# Reshaping a minibinder against a bacterial nucleotidyl transferase domain

The target is a bacterial protein containing a polymerase nucleotidyl transferase domain. Its binding site combines helices, strands and loops, with charged side chains scattered among nonpolar patches.

Target sequence: MTQAALLEHVTKTIVERFHPKRIMIFGSHARGEAGPDSDLDLFIEMDTLHRPPDRAIAISEVFGLRSWPLDIVVYTPEEVRRLRNINGTLLSVIEKEGKVLYEQR

The 92-residue starting binder meets it mainly through helices 2 and 3: MDDERAYRKLQKLLEMVAAFRSARNRNVSEYARTLYHWALFFIQDLENGFSDADEDIDDIVAYLRRMRRLLEEAGDEEYLRKFDEAFAEVIA

Structure prediction before any mutation:
Amino acid sequence: MTQAALLEHVTKTIVERFHPKRIMIFGSHARGEAGPDSDLDLFIEMDTLHRPPDRAIAISEVFGLRSWPLDIVVYTPEEVRRLRNINGTLLSVIEKEGKVLYEQR
Amino acid sequence: MDDERAYRKLQKLLEMVAAFRSARNRNVSEYARTLYHWALFFIQDLENGFSDADEDIDDIVAYLRRMRRLLEEAGDEEYLRKFDEAFAEVIA
Repeated sequence: MTQAALLEHVTKTIVERFHPKRIMIFGSHARGEAGPDSDLDLFIEMDTLHRPPDRAIAISEVFGLRSWPLDIVVYTPEEVRRLRNINGTLLSVIEKEGKVLYEQR
Repeated sequence: MDDERAYRKLQKLLEMVAAFRSARNRNVSEYARTLYHWALFFIQDLENGFSDADEDIDDIVAYLRRMRRLLEEAGDEEYLRKFDEAFAEVIA
């Protein structure tokens, strides 16, 4: 499966199951530096009642057994609003270096 | 718990889970990465005055017990021993 086909599959699946506001890729894939063993680093902005560790798990379980490593960060819109303009946060790095895969209209 | 104690427990959690992010068992490594990102999130909240760390500090033990269960299921005896040593330091 090509990188483009993988990203399309992952994006579509997450949108259909979780209805996020936004999905971004970050890390080495966003910088164009990804190698064959690089993690797929996803940031997802969505409403959720899950405790934070459970957010990523709920999403990754949808994909089941995988041959590719997946690293997921999930913030709510409120968390995004309070952190996005603070330099040095993980969110500020993601928004500066990441690429949008999906944004809800 | 006061903010300084919360901050130090989160720093210890961050250091502890960082070691397991490269575990061969993917359930272990992915869960360790999840905890790493969350610890970093809470540290950043505390540093910026949002004070939400207390919401999850009582749950740190539950998060770590879940990670320990994943290590047991993976059969990784060396990582399990390292985990138990680090866990004792976190809860002290």

All structures and binding outcomes here are computed, not measured. Each mutant is made from the best design so far, the reference, and compared with it. Residues belong to the binder unless marked as the target's.

## R26→D and N48→V

This mutant ranks far worse. In helix 2, R26 hydrogen-bonds to the backbone of target R66, and N48 rests on target I86. The mutant cannot be placed reliably, so neither substitution can be singled out.

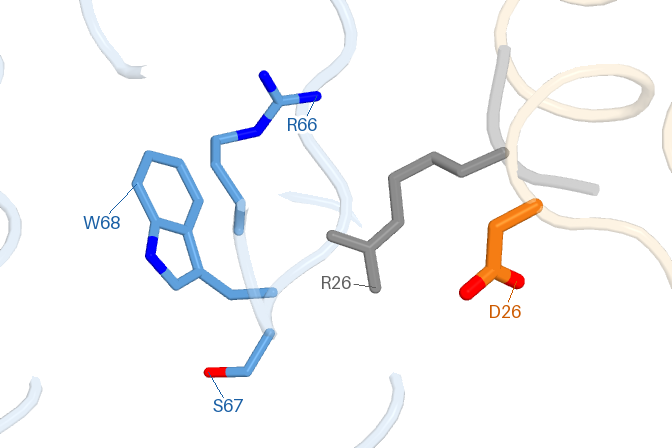
R26→D near target R66, S67 and W68, with the old side chain gray, the new orange and target residues blue. The close-ups each come from a single predicted structure, whose polar contacts are dashed; only those that persist from model to model count as bonds in the text.

## H37→Y and Y63→T

Computed binding goes down. Y37 keeps histidine's packing against target D71 and V73 and reaches target L90, but loses the hydrogen bond to target D71. In helix 3, T63 still touches target P53. The backbone hydrogen bonds involving R26 and E55 also disappear, and the starting design remains the reference.

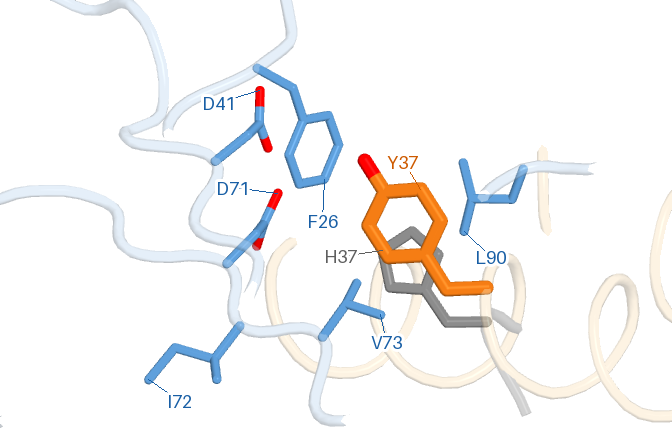
H37→Y among target F26, D71, V73 and L90.

## Q44→D

Q44→D ranks better and becomes the reference. Both side chains lie against target T89, but aspartate adds a hydrogen bond to the backbone of target L90. A short carboxylate is a good acceptor for a backbone NH, which plausibly explains the improvement.

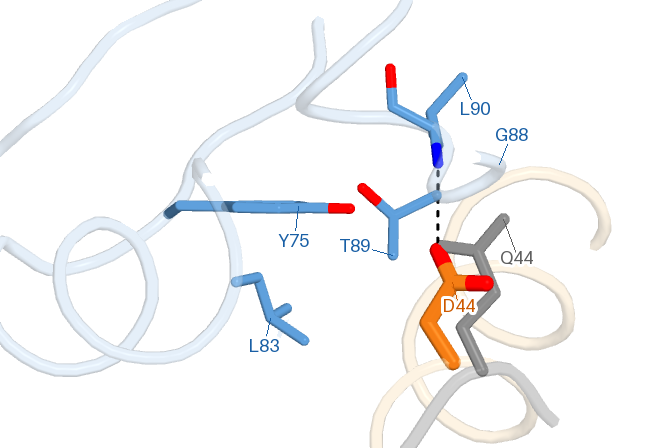
Q44→D beside target G88, T89 and L90.

## T34→I and W38→V

The pair gives a predicted gain and is carried forward. Position 34 shifts from target P53 to target A56, while valine preserves tryptophan's contacts with target P52 and P53. Compact nonpolar side chains may fit this helical surface more comfortably. Elsewhere, H37 reaches target L90 and E55 forms a salt bridge with target R51.

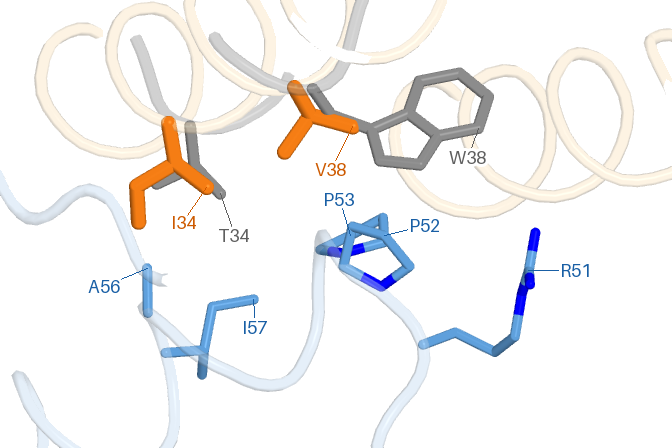
T34→I and W38→V facing target P52, P53, A56 and I57.

## R26→L and Y63→K

Predicted binding falls sharply, and the reference stands. R26 only grazes the target here, whereas Y63 covers target P53, D54 and I57 and hydrogen-bonds to that aspartate. Lysine might seem a natural partner for the acid, but no dependable complex emerges to show what either substitution does.

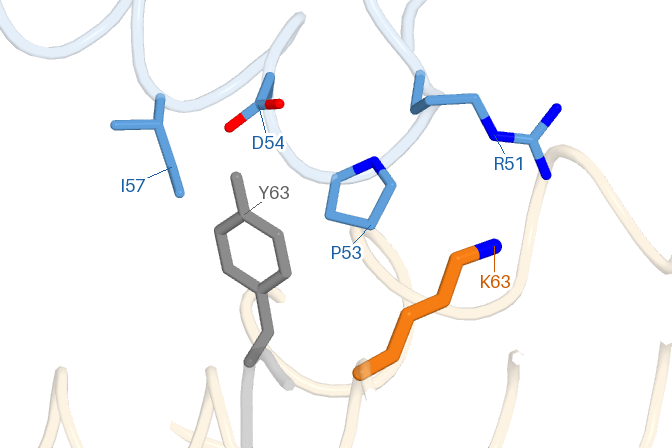
Y63→K laid onto the earlier design's pose, near target P53, D54 and I57.

## H37→Y and F42→Y

By the model, this mutant is more likely to bind, and it takes over as reference. Y37 trades the hydrogen bond to target D71 for broader packing across target F26, D71, V73 and L90. Y42 sits on target P52, as phenylalanine does. H37→Y is also part of an earlier loss, so the accompanying substitutions evidently matter.

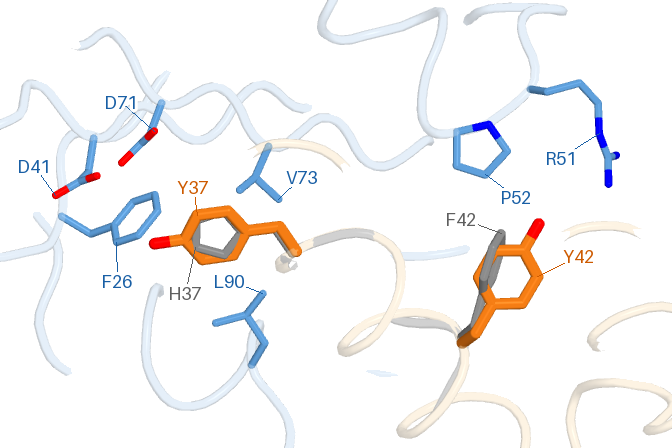
H37→Y and F42→Y with target F26, P52, D71, V73 and L90.

## A88→E

The mutant ranks worse and is dropped. Neither side chain at this helix 4 position makes lasting contact with the target. I34 slips off target P53 and R33 settles against target D71, but these distant changes do not clearly explain the result.

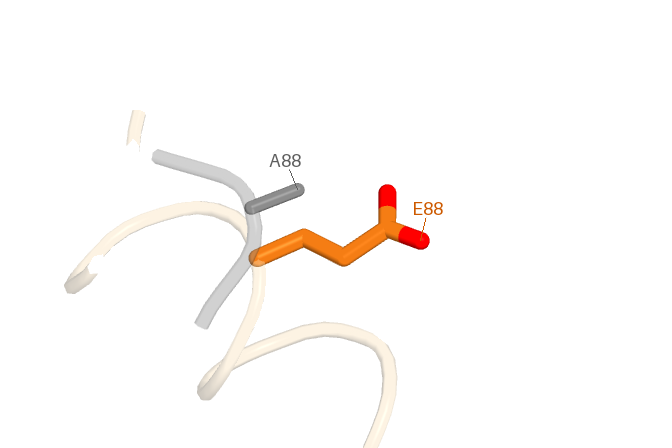
A88→E, with no target residue close enough to draw.

## R26→Q and Y63→T

Computed binding goes up, and both substitutions are kept. Glutamine retains the hydrogen bond to the backbone of target R66 without placing a positive charge beside it, probably relieving repulsion. T63 stays on target P53. D56 also gains a salt bridge with target R51, and E30 a hydrogen bond to target S60.

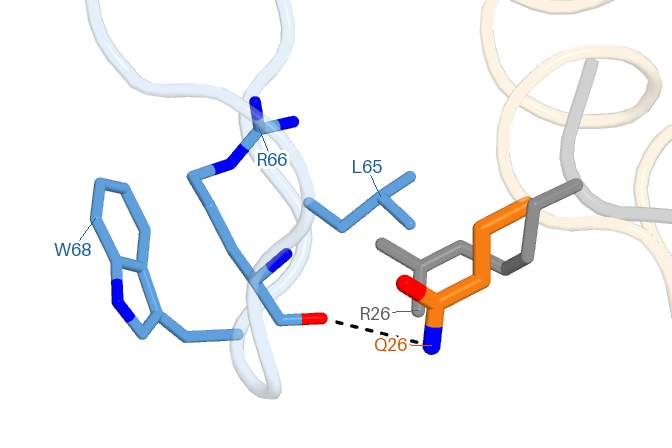
R26→Q beside target L65, R66 and W68.

## Y42→W and E55→F

These bring a predicted loss and are discarded. W42 extends from target P52 onto target P53, but F55 leaves the interface, giving up glutamate's salt bridge with target R51. D56 loses its bridge to that arginine too, and Q26 its hydrogen bond. The extra ring surface apparently does not compensate.

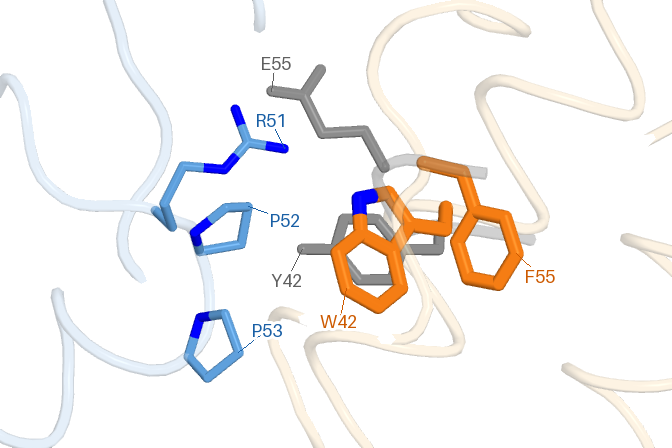
Y42→W and E55→F near target R51, P52 and P53.

## Q26→A and Y42→K

This mutant ranks below the reference. Alanine cannot make glutamine's hydrogen bond to the backbone of target R66 and merely brushes target L65. Lysine still touches target P52, but brings positive charge near target R51. Either could contribute.

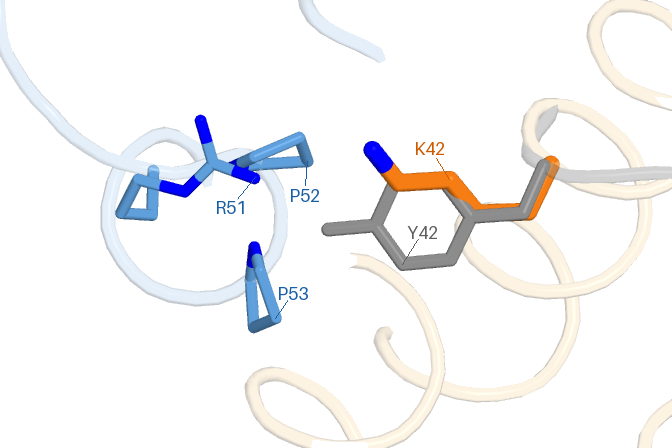
Y42→K near target R51, P52 and P53.

## F41→W and D59→N

The model finds this mutant less likely to bind, so it is set aside. W41 keeps target P52, Y75 and E79 but exchanges target L83 for target R55. Neutral N59 replaces a salt bridge to target R51 with a hydrogen bond, and the bridges from E55 and D56 vanish too. Weaker charge pairing is a plausible cause.

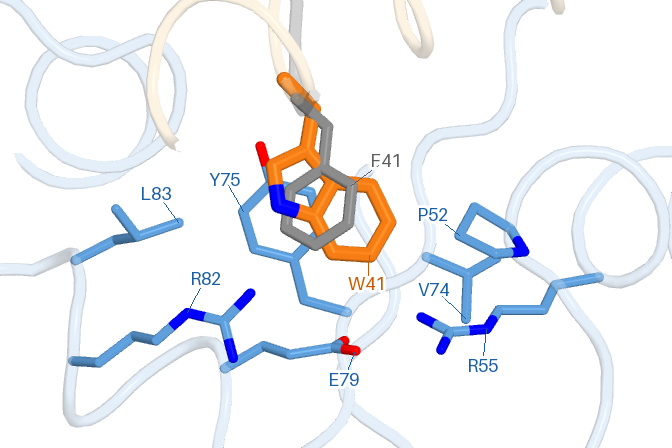
F41→W among target P52, R55, Y75, E79 and L83.

## Y31→H and N48→D

A large predicted loss follows, leaving the reference unchanged. H31 gives up tyrosine's contact with target I57, D48 only skims target I86 and its neighbours, and the binder shifts position. Both substitutions probably make poorer partners for these isoleucines.

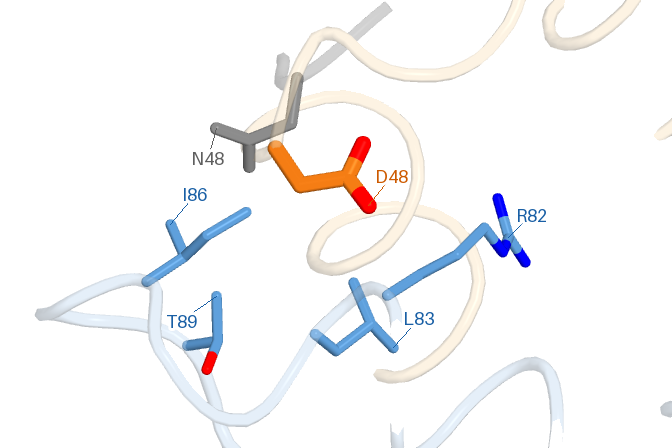
N48→D near target R82, L83 and I86.

## Q26→F and Y42→V

The ranking hardly changes, so the reference stays. F26 replaces the backbone hydrogen bond with packing against target L65 and R66, while V42 loses touch with target P52. Either the effects offset each other or neither original contact is essential.

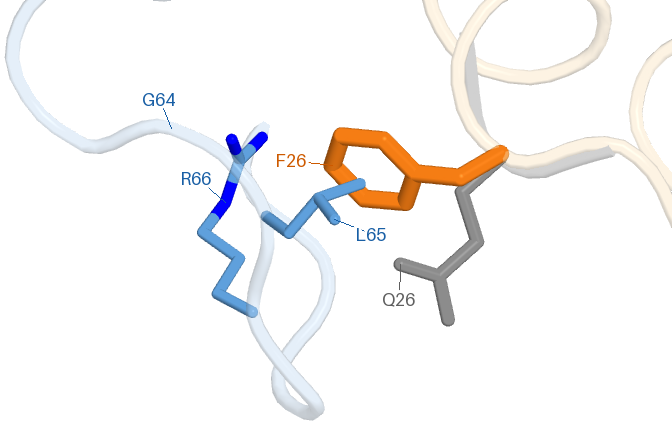
Q26→F beside target G64, L65 and R66.

## I34→T and Y42→F

Predicted binding is about the same, and these reversions are not kept. T34 touches target P53 and I57 instead of target A56 and I57, and F42 stays on target P52. Neither isoleucine nor the tyrosine hydroxyl seems indispensable here.

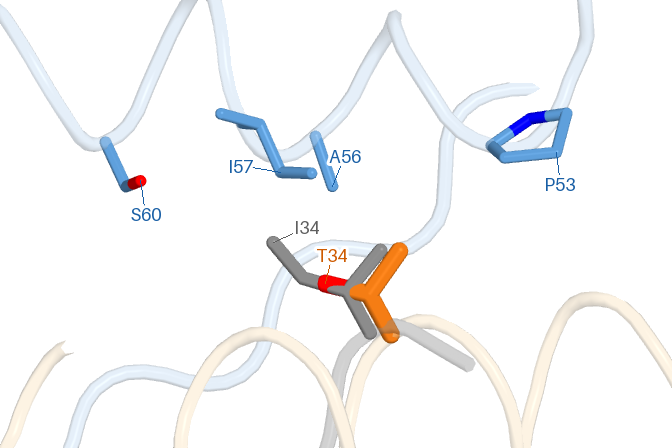
I34→T with target P53, A56, I57 and S60.

## N27→K and L40→I

This mutant ranks level with the reference and does not replace it. N27 scarcely meets target L65, whereas lysine reaches target E61. Isoleucine, like leucine, rests on target L90. The new salt bridge brings no net benefit, perhaps because water competes for it.

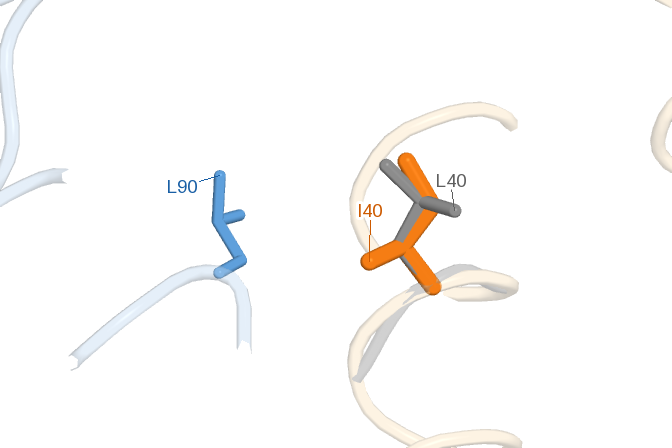
L40→I against target L90.

## V38→E and A39→S

Computed binding drops steeply, and the pair is rejected. E38 keeps target P53 but loses target P52, while position 39 stays off the interface. E55 and D56 lose their bridges to target R51. A carboxylate against nonpolar proline rings is the likelier problem, though serine could also destabilize the helix.

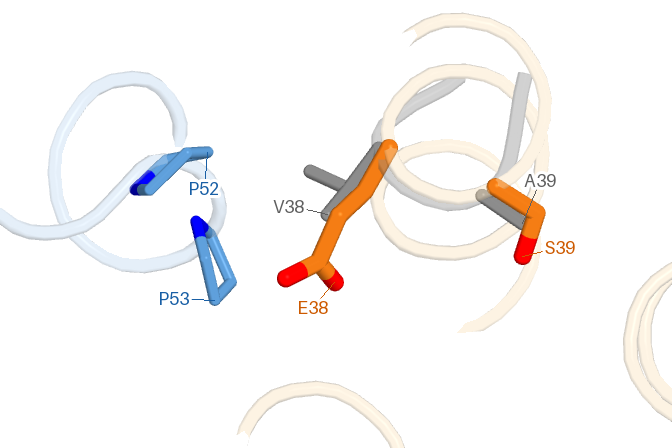
V38→E and A39→S near target P52 and P53.

## D59→Q and R66→F

The mutant ranks far below the reference. Q59 still lies against target R51 and P53 but cannot form a salt bridge, and F66 abandons the binder arginine's bridge to target D54. E55 also loses its bridge to target R51. Together, these losses suggest that helix 3 relies on complementary charges.

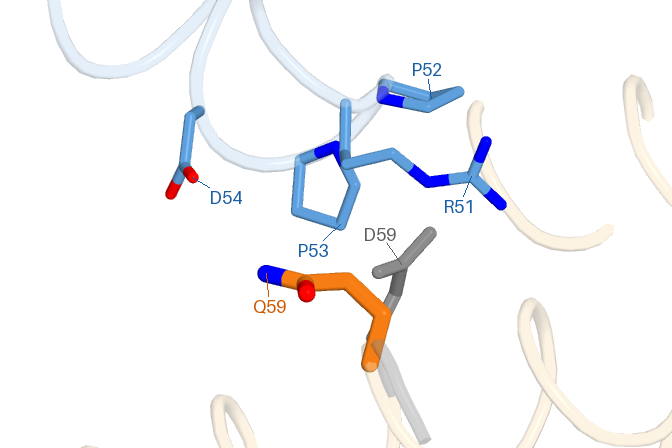
D59→Q near target R51, P52, P53 and D54.

## D45→L and L71→I

There is no clear predicted change, and the reference is retained. L45 exchanges a salt bridge with target R82 for nonpolar contact with target L83, apparently an even trade. Position 71 in helix 3 stays away from the target.

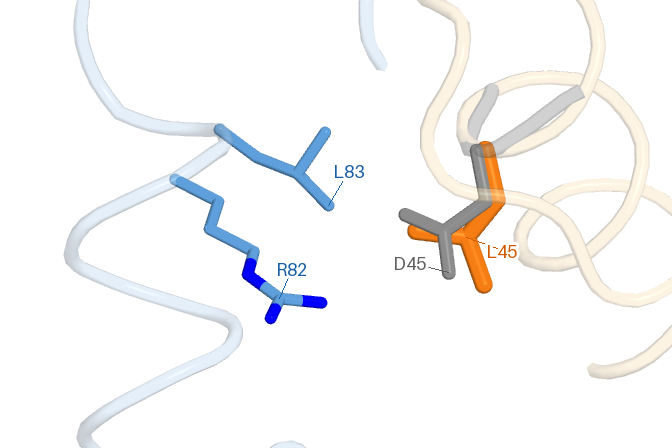
D45→L beside target R82 and L83.

## M16→G, S29→M, E30→D and E55→R

This combination ranks better and is adopted. Unlike serine, M29 reaches target P69, which R33 now touches too. D30 keeps the salt bridge with target R66 but leaves target S60, and position 16 remains outside the interface. R55 still packs against target R51, with like charges replacing a salt bridge. The new packing may outweigh that cost, but no substitution is tested alone.

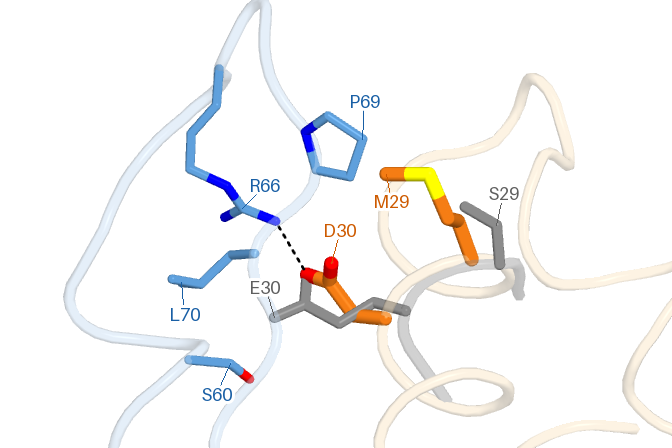
S29→M and E30→D with target S60, R66, P69 and L70.

## What the predictions favor

The last mutant is the best design, ranking far above the start with a confidently predicted interface.

Final sequence: MDDERAYRKLQKLLEGVAAFRSARNQNVMDYARILYYVALFYIDDLENGFSDADRDIDDIVATLRRMRRLLEEAGDEEYLRKFDEAFAEVIA

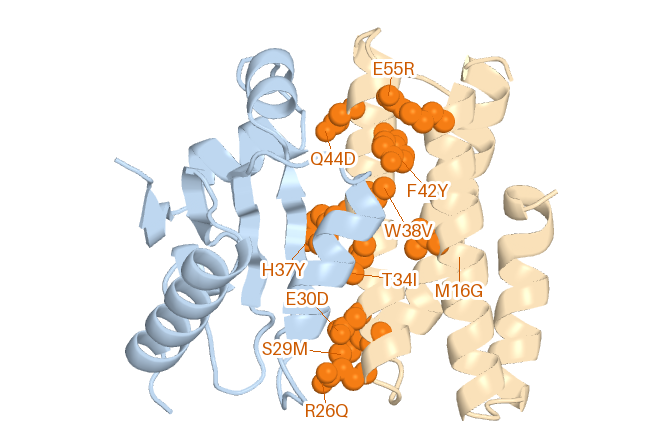
The final complex, target pale blue and binder pale orange, with side chains that differ from the start as orange spheres.

The predictions favor a largely nonpolar face on helix 2: Y31 on target I57, compact residues at 34 and 38 along the target's P52–I57 stretch, Y37 over target F26 and V73, and F41 against target Y75 and L83. M29 extends this face to target P69.

Around it, they favor complementary polar groups. D44, the only improvement isolated by a single substitution, binds the backbone of target L90. D56 and D59 pair with target R51, R66 with target D54, D30 with target R66, and R33 with target D39 and D71. Neutral glutamine suits position 26, while positions 34, 40, 42 and 45 allow some latitude.

The changes to avoid, mostly inferred from paired substitutions, are a charge at 38, neutralizing D59 or R66, and replacing Y31 and N48 with poorer partners for the target's isoleucines. Even a position outside the interface, such as 88, can carry a predicted cost.